# Antibody Fv designs against a bacterial antibiotic biosynthesis monooxygenase

Target sequence: MLVNLVFVEVKPDKREEFRFATFANAAESRKESGIARFDVLEEKAEPFRFVLIEVFRDTEAEKKHKETAHYKKWRETVEPMMADDRKSVSCLSIDPPDPEW

Starting Fv, with each chain numbered sequentially: VH: QVQLQESGPGLVKPSETLSLTCTVSGYSIGYYDVFGWIRQPPGKGLEWIGSINGVGLSVYNPSLKTRVTISVDTSKNQFSLKLSSVTAADTAVYYCARLVFEIPPDDPSGSEKSFIWGQGTMVTVSS VL: QSALTQPPSASGSPGQSVTISCTGTSSDVGLLNDLSWYQQHPGKAPKLMIYEVSKRPSGVPDRFSGSKSGNTASLTVSGLQAEDEADYYCSSDKLLIFLVFGGGTKLTVL

Predicted complex (target, then binder):
Amino acid sequence: MLVNLVFVEVKPDKREEFRFATFANAAESRKESGIARFDVLEEKAEPFRFVLIEVFRDTEAEKKHKETAHYKKWRETVEPMMADDRKSVSCLSIDPPDPEW
Amino acid sequence: QVQLQESGPGLVKPSETLSLTCTVSGYSIGYYDVFGWIRQPPGKGLEWIGSINGVGLSVYNPSLKTRVTISVDTSKNQFSLKLSSVTAADTAVYYCARLVFEIPPDDPSGSEKSFIWGQGTMVTVSS
Amino acid sequence: QSALTQPPSASGSPGQSVTISCTGTSSDVGLLNDLSWYQQHPGKAPKLMIYEVSKRPSGVPDRFSGSKSGNTASLTVSGLQAEDEADYYCSSDKLLIFLVFGGGTKLTVL
């Protein structure tokens, strides 16, 4: 599995808007057959900082995700809310095995 | 078959709180559903008030944000609007609405967006 | 003031075509990316006619079409019929967070 960890810091007055938009994008993303998981987390101590865990079945699935209307709408909507550029770490899954993701 | 119906007092005194309920029928409010409140002053255009989802995350029009609360009650299949400190400028028809996304029958890869609107309810702010 | 500007009125004769414009502010680059059009008859709730600039919901006649060029979206109503006389609103929507409506255009069928 291709696993992206996406780190987002949001302007303090945009936290609720970011949560709303990202909840909607995650729900649509989970409908994509190439996506195994799409998790939205906020940091416990600093709840204007978020972690997205995006699990794609392969690289083609990630490419298709970035071409969807819901991803493009999400990016346009949330980019002005960010206090800094989002950062990501691309990973390959080791455990659990792919069918268990 | 999904229907939305606004209910609440048609007359509210200045400085008091406007309170409306939208009852959803033909459909149970789900976790990912999105609902909104929109108003239209007499003879004027449409204004979005705010939106809420099935888990209670809400966003509001910045011009109204300090006076607005939108809530959802899934046990009653309802969502609500409270607008505090009303003035004559808040006199309007108030609509509740649900955002719907459907897969077109002749395009399984596509999506179709629409709102399902309530009938609207007139609320007058007058002493 | 709305970030979406429409002419207050438009008119045409039966069978003709009319185009209604919706112009966004230049300061919001994507305002027109998810642009919708609503039809509202007197005393009725708005009805969605066009979404995502040019897509029609099921049940909307194909004589309603949408397009955009630069910072202006357009609704074209061809083959005008008396029932097309209504108010028309453009709307921009970013995941229902910033739902913005234009001021509306009253379409008269002569």
């Amino acid at each position: 599995m291709l696993v992206n960890l996406v780190f987002v810091e949001v302007k303090p007055d945009k936290r609720e808007e970011f949560r709303f938009a990202t909840f909607a994008n995650a729900a649509e993303s989970r409908k994509e057959s190439g996506i195994a998981r799409f998790d939205v987390l906020e940091e416990k101590a600093e709840p204007f900082r978020f972690v997205l865990i995006e699990v794609f079945r392969d690289t083609e699935a990630e490419k298709k995700h970035k071409e969807t209307a819901h991803y493009k709408k999400w990016r346009e909507t949330v980019e002005p809310m960010m206090a800094d550029d989002r950062k990501s770490v691309s990973c390959l899954s080791i455990d659990p095995p792919d069918p268990e993701w | 078959q999904v229907q939305l119906q606004e209910s609440g007092p048609g007359l509210v005194k200045p400085s008091e709180t406007l309170s409306l309920t939208c009852t959803v029928s033909g459909y149970s409010i789900g976790y990912y559903d999105v609902f909104g409140w929109i108003r239209q002053p007499p003879g004027k255009g449409l204004e979005w008030i705010g939106s809420i989802n099935g888990v209670g995350l809400s966003v509001y029009n910045p011009s109204l944000k300090t006076r607005v609360t939108i809530s959802v009650d899934t046990s009653k299949n309802q969502f609500s609007l409270k607008l505090s400190s009303v003035t004559a400028a808040d006199t309007a028809v108030y609509y509740c609405a649900r955002l719907v996304f459907e897969i077109p029958p002749d395009d399984p890869s596509g999506s179709e967006k629409s709102f399902i609107w309530g009938q609207g309810t007139m609320v007058t702010v007058s002493s | 003031q709305s970030a979406l500007t429409q002419p207050p009125s438009a008119s045409g004769s039966p069978g003709q075509s009319v185009t209604i414009s919706c112009t966004g502010t230049s300061s919001d680059v994507g305002l027109l990316n998810d642009l919708s059009w609503y039809q509202q008859h007197p005393g009725k709730a708005p009805k969605l006619m066009i979404y995502e600039v040019s897509k029609r919901p099921s049940g909307v006649p194909d004589r309603f079409s949408g397009s955009k060029s630069g910072n202006t979206a357009s609704l074209t109503v061809s083959g005008l019929q008396a029932e097309d006389e209504a108010d028309y609103y453009c709307s921009s929507d970013k995941l229902l967070i910033f739902l913005v409506f234009g001021g509306g255009t009253k379409l008269t069928v002569l």

All structures and effects on binding described here were computed rather than measured.

## Light-chain CDR3 and the target's helices

The first mutant had phenylalanine in place of heavy-chain Ile52 and proline in place of light-chain Ile97. It was predicted to be severely damaging relative to its parent, the starting design. Ile52 had only grazed target Phe20, while Ile97 had packed against target Glu17, Phe20, Ala21 and Thr77. No reliable complex emerged, but proline may have distorted a well-placed loop, or phenylalanine may have crowded its surroundings.

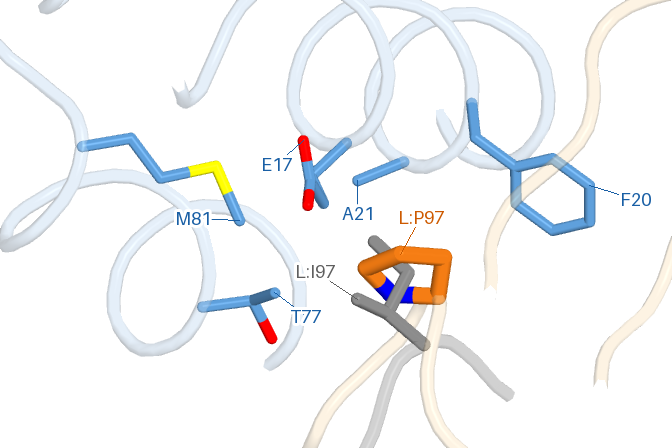
Proline in place of light-chain Ile97 near target Glu17, Phe20, Ala21 and Thr77, with the old side chain gray, the new one orange and target residues blue. Each close-up shows one of several predicted models, with close polar atoms joined by dashes; only those that persist from model to model count as bonds in the text.

Alanine in place of light-chain Leu95, with phenylalanine in place of light-chain Leu96, was predicted to be neutral. Ala95 traded leucine's contacts with target Ala21, Lys73 and Trp74 for one with Thr77. Phe96 settled against target Phe20 and Ala24, possibly offsetting the lost nonpolar surface. The parent was retained.

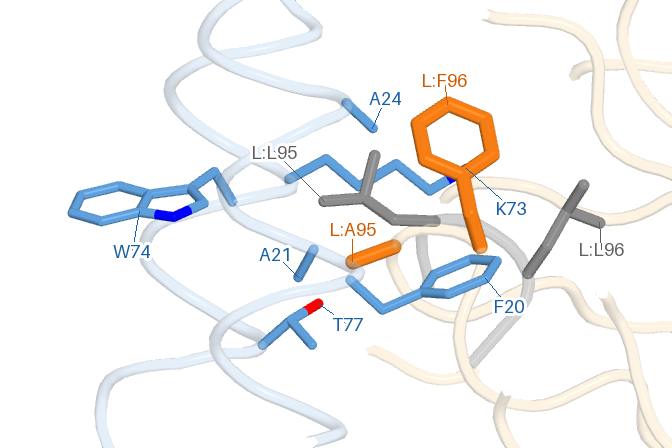
Alanine and phenylalanine in place of light-chain Leu95 and Leu96, with target Phe20, Ala24, Trp74 and Thr77.

A mutant with glycine in place of heavy-chain Val55 and glutamine in place of light-chain Leu95 was predicted to be tolerated, without displacing the parent. Gly55 gave up most of valine's contact with target Phe23. Gln95 still lay against target Lys73 and Trp74, and its amide hydrogen-bonded to the backbone of target His70, suggesting room for a polar group there.

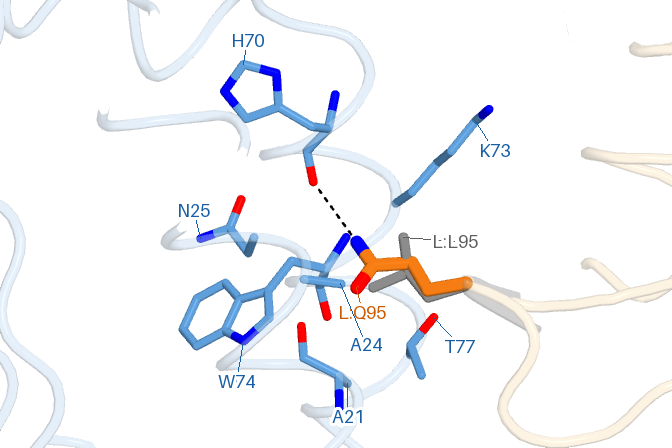
Glutamine in place of light-chain Leu95, with target His70, Lys73 and Trp74.

Glycine in place of heavy-chain Phe101 and tyrosine in place of light-chain Phe98 were together expected to enhance affinity, and this mutant became the parent. Position 101 had no stable target contact before or after. Tyr98 exchanged packing on target Met81 for a glancing contact with target Lys14, and light-chain Asn33 lost its hydrogen bond to target Glu76. These contacts did not explain the gain.

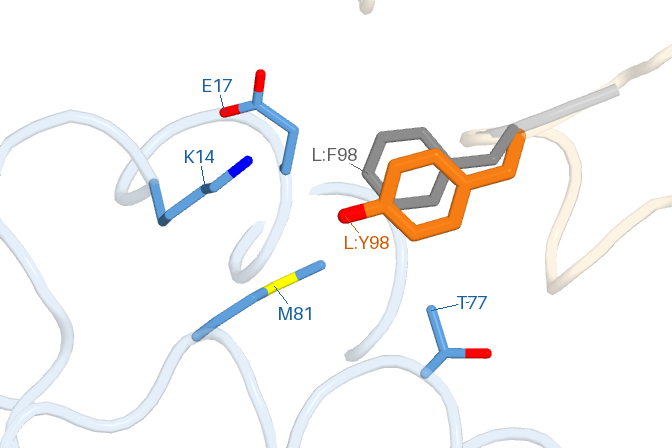
Tyrosine in place of light-chain Phe98, with target Lys14, Glu17 and Met81.

With arginine in place of light-chain Gly30 and asparagine in place of light-chain Lys94, expected affinity hardly changed, so neither edit was kept. Arg30 lay against target Glu76, which glycine had only skimmed, and hydrogen-bonded to its backbone. Asn94 packed on target Lys73, whereas lysine had brushed target Thr77. The pair effectively moved a positive charge between loops, perhaps explaining the even result.

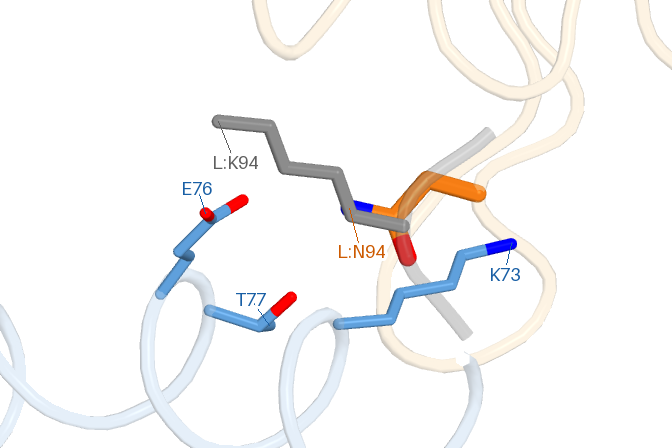
Asparagine in place of light-chain Lys94, with target Lys73, Glu76 and Thr77.

## Heavy-chain CDR1 and CDR2 around target Phe20 and Phe23

Leucine in place of heavy-chain Val55, combined with tyrosine in place of heavy-chain Val59, was expected to reduce affinity sharply and was discarded. Val55 had rested on target Phe23, and Val59 on target Glu17 and Phe20. The mutant could not be placed with confidence; one or both larger side chains may have overfilled the space against this helix.

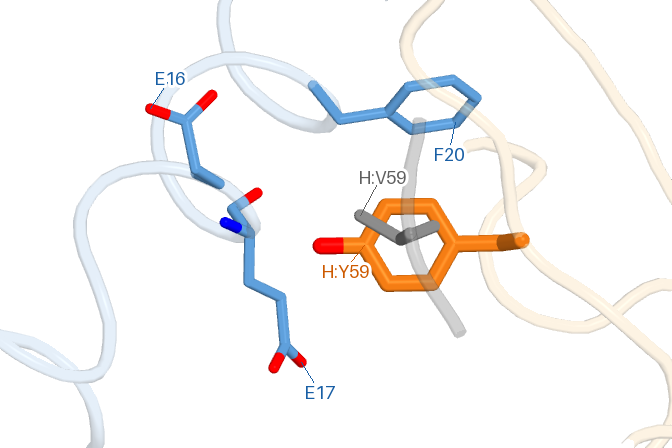
Tyrosine in place of heavy-chain Val59, with target Glu16, Glu17 and Phe20.

The next mutant, with arginine in place of heavy-chain Tyr32 and serine in place of light-chain Ile97, was predicted to be deleterious and was dropped. Tyr32 had packed on target Phe23 and Ala27 and hydrogen-bonded to target Arg30. Arginine kept only the Ala27 contact and brought a like charge toward target Arg30. Small, polar Ser97 merely skimmed the surface isoleucine had covered, so either edit could have contributed.

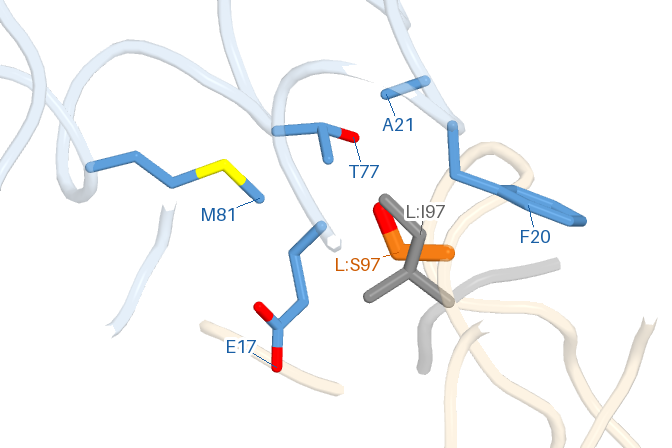
Serine in place of light-chain Ile97, with target Glu17, Phe20, Ala21, Thr77 and Met81.

Methionine in place of heavy-chain Val59 and aspartate in place of heavy-chain Ile103 were predicted to be highly damaging, leaving the parent unchanged. Ile103 had only brushed target Lys31, whereas Val59 had sat against target Glu17 and Phe20. Without a trustworthy complex the cause remained uncertain, although this was another loss involving a larger residue at position 59.

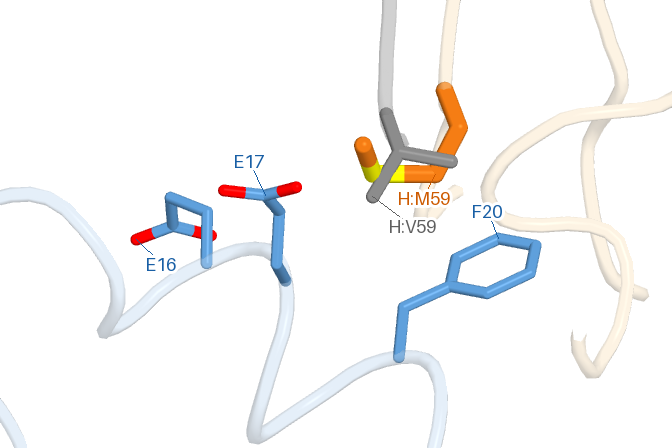
Methionine in place of heavy-chain Val59, with target Glu16, Glu17 and Phe20.

Histidine in place of heavy-chain Tyr32, alongside leucine in place of heavy-chain Ser58, was expected to reduce affinity and was not kept. The shorter histidine ring preserved packing on target Phe23 and Ala27 but lost the hydrogen bond to target Arg30. Leu58, like serine, scarcely reached target Glu16 and Phe20, so its nonpolar bulk apparently offered little in return.

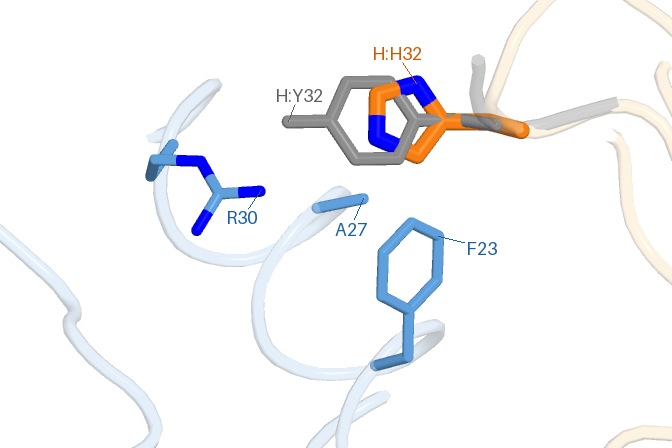
Histidine in place of heavy-chain Tyr32, with target Phe23, Ala27 and Arg30.

For isoleucine in place of heavy-chain Tyr32 with glutamate in place of light-chain Asp93, the prediction was neutral, and the parent stayed. Ile32 made only faint contact with target Phe23 and Ala27 and no hydrogen bond to target Arg30. Position 93 lost a backbone hydrogen bond to target Lys73. The contacts did not account for this tolerance, which suggested that tyrosine's hydrogen bond was not indispensable.

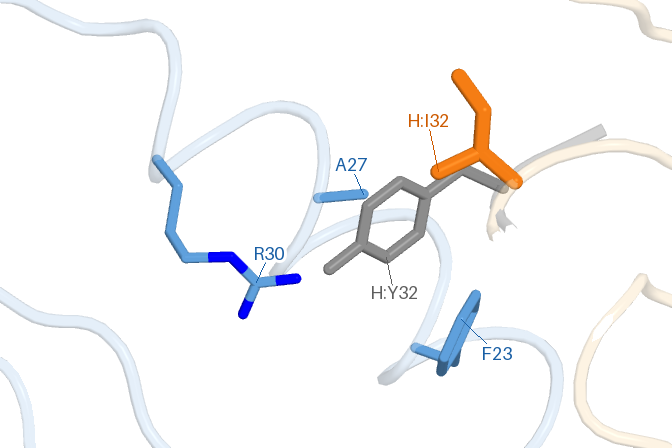
Isoleucine in place of heavy-chain Tyr32, with target Phe23, Ala27 and Arg30.

A mutant carrying arginine in place of heavy-chain Tyr31 and arginine in place of light-chain Gly30 was predicted to be beneficial and became the parent. Heavy-chain Arg31 largely gave up tyrosine's packing on target Phe23. Light-chain Arg30 lay against target Glu76, and light-chain Ile97 gained contact with target Met81. Extra positive charge near that glutamate, this time with light-chain Lys94 retained, may have helped, but neither arginine was tested alone.

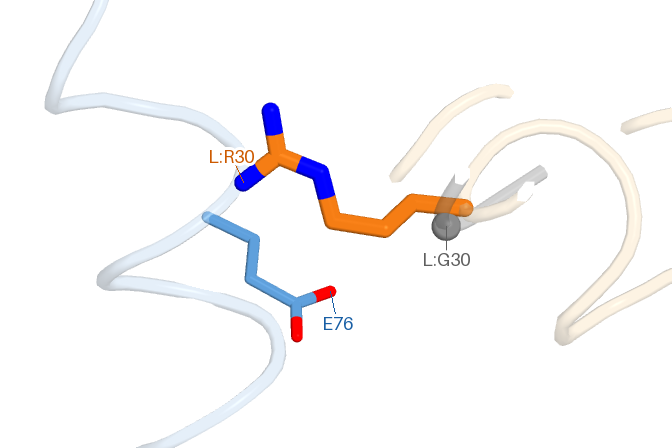
Arginine in place of light-chain Gly30, with target Glu76.

## Heavy-chain CDR3 and the surrounding loops

Leucine in place of both heavy-chain Gly101 and Gly110 was predicted to be advantageous, and both edits were carried forward. Neither position held a lasting target contact before or after. However, heavy-chain Ile103 now packed on target Ala69, His70 and Lys73, while light-chain residues 95 to 97 shed some contacts. Replacing flexible glycines may have favored a loop shape that presented Ile103 to this helix.

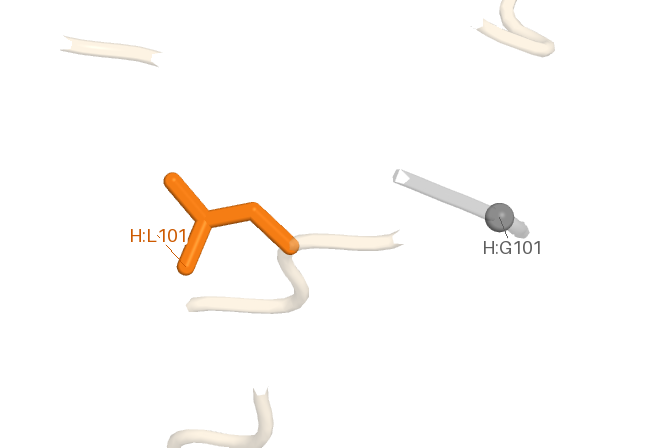
Leucine in place of heavy-chain Gly101, with the old binder laid onto the new pose and no target residue near enough to draw.

Methionine in place of both heavy-chain Arg31 and Tyr32 was expected to reduce affinity greatly and was rejected. Met31 remained marginal to target Phe23, while Met32 kept target Ala27 but lost Phe23 and Arg30. Heavy-chain Ile103 also left target Ala69 and Lys73, and heavy-chain Pro105 left target Glu32, suggesting a wider shift. A new salt bridge from light-chain Arg30 to target Glu79 apparently did not compensate.

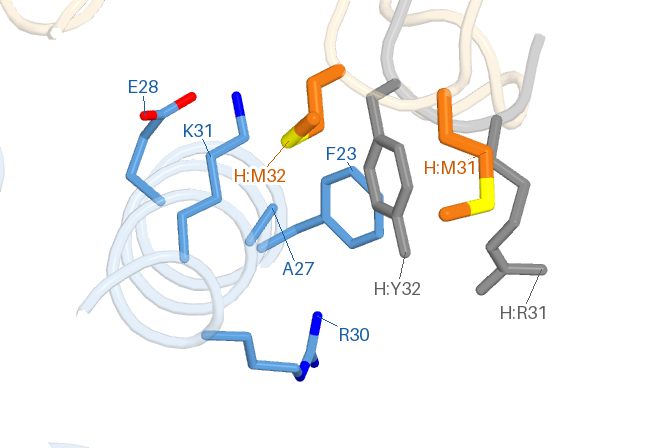
Methionines in place of heavy-chain Arg31 and Tyr32, with target Phe23, Ala27 and Arg30.

With tryptophan in place of heavy-chain Leu57 and proline in place of heavy-chain Ile103, the mutant was predicted to be deleterious, so the parent stood. Trp57 covered target Arg19 and Phe23 as leucine had, but Pro103 lost its hold on target Ala69, His70 and Lys73. The salt bridge from light-chain Lys94 to target Glu76 also disappeared. Proline seemed the likelier cause, though it was not isolated.

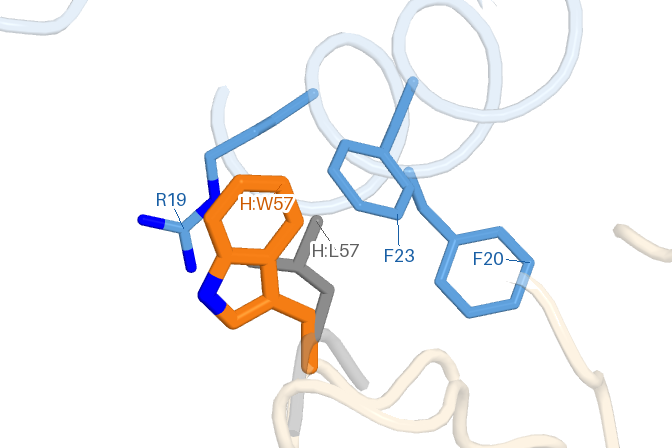
Tryptophan in place of heavy-chain Leu57, with target Arg19, Phe20 and Phe23.

Leucine in place of both heavy-chain Val59 and Ile103 was expected to reduce affinity and was not adopted. Leu59 added contact with target Glu16, but heavy-chain Ser51 lost target Phe20, and heavy-chain Lys65 lost its salt bridge to target Glu17. Leu103 kept target His70 and Lys73 but missed Ala69. Even these conservative edits seemed to disturb the fit, perhaps because leucine branches farther from the backbone.

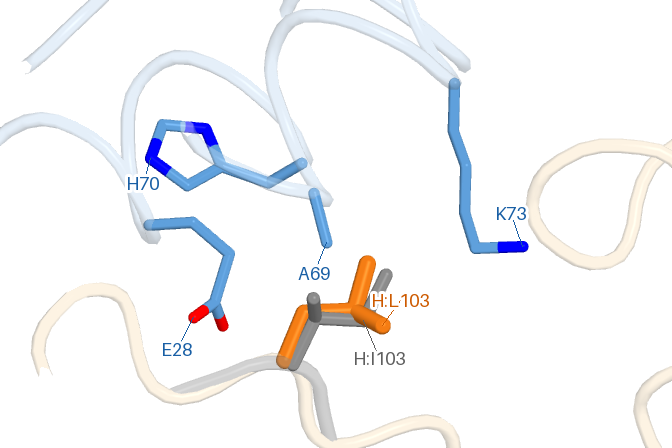
Leucine in place of heavy-chain Ile103, with target Ala69, His70 and Lys73.

Aspartate in place of heavy-chain Tyr32, paired with glycine in place of light-chain Leu95, was predicted to be damaging and was discarded. Asp32 touched target Ala27 but lost Phe23 and, despite its charge, formed no salt bridge with target Arg30, which heavy-chain Arg31 now approached with a like charge. Gly95 gave up most of leucine's packing on target Lys73, Trp74 and Thr77. Lost packing at either site could have contributed.

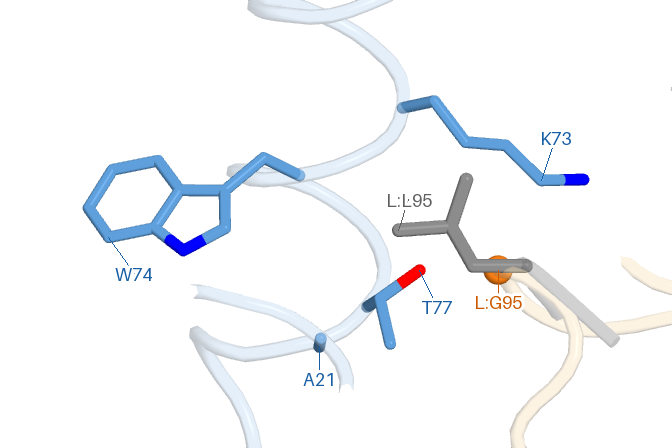
Glycine in place of light-chain Leu95, with target Lys73, Trp74 and Thr77.

## The complete interface

The best design was the mutant with leucines at heavy-chain positions 101 and 110, which also inherited heavy-chain Arg31 and light-chain Arg30 and Tyr98. It was expected to bind far more strongly than the starting design, and its interface was modelled with confidence.

Final sequence: VH: QVQLQESGPGLVKPSETLSLTCTVSGYSIGRYDVFGWIRQPPGKGLEWIGSINGVGLSVYNPSLKTRVTISVDTSKNQFSLKLSSVTAADTAVYYCARLVLEIPPDDPSLSEKSFIWGQGTMVTVSS VL: QSALTQPPSASGSPGQSVTISCTGTSSDVRLLNDLSWYQQHPGKAPKLMIYEVSKRPSGVPDRFSGSKSGNTASLTVSGLQAEDEADYYCSSDKLLIYLVFGGGTKLTVL

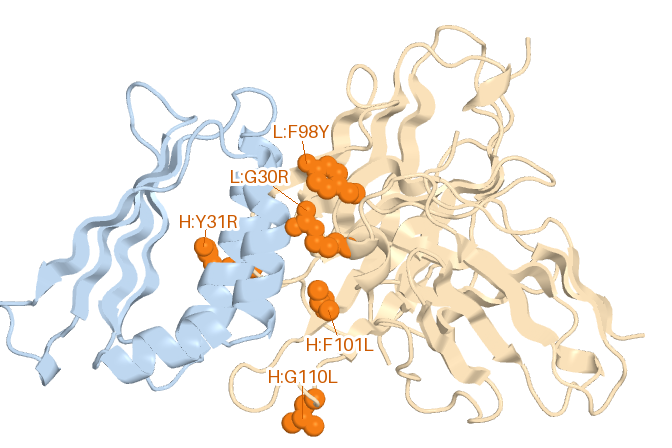
The final complex, with the target pale blue, the binder pale orange and side chains that differ from the start as orange spheres.

The predictions favored close, largely nonpolar packing around target Phe20 and Phe23, supplied by heavy-chain Tyr32, Val34, Val55, Leu57 and Val59 and light-chain Ile97. On the other helix, they favored aliphatic side chains: heavy-chain Ile103 against target Ala69, His70 and Lys73, and light-chain Leu95 against target Lys73, Trp74 and Thr77. Leucines at heavy-chain positions 101 and 110 appeared to support this indirectly.

Complementary charges completed the favored arrangement. Light-chain Asp34 and Glu52 paired with target Lys73, light-chain Lys94 and Arg30 met target Glu76, and heavy-chain Lys65 paired with target Glu17. Light-chain Tyr98 hydrogen-bonded to target Lys14.

Because edits came in pairs, the cautions were tentative. The predictions disfavored mutants that enlarged heavy-chain Val59, replaced heavy-chain Ile103, or put proline or serine at light-chain position 97. They also favored keeping heavy-chain Tyr32, where only isoleucine was tolerated among the replacements tried. Light-chain position 95 was more forgiving, accepting alanine or glutamine, although the mutant with glycine there was predicted to lose affinity.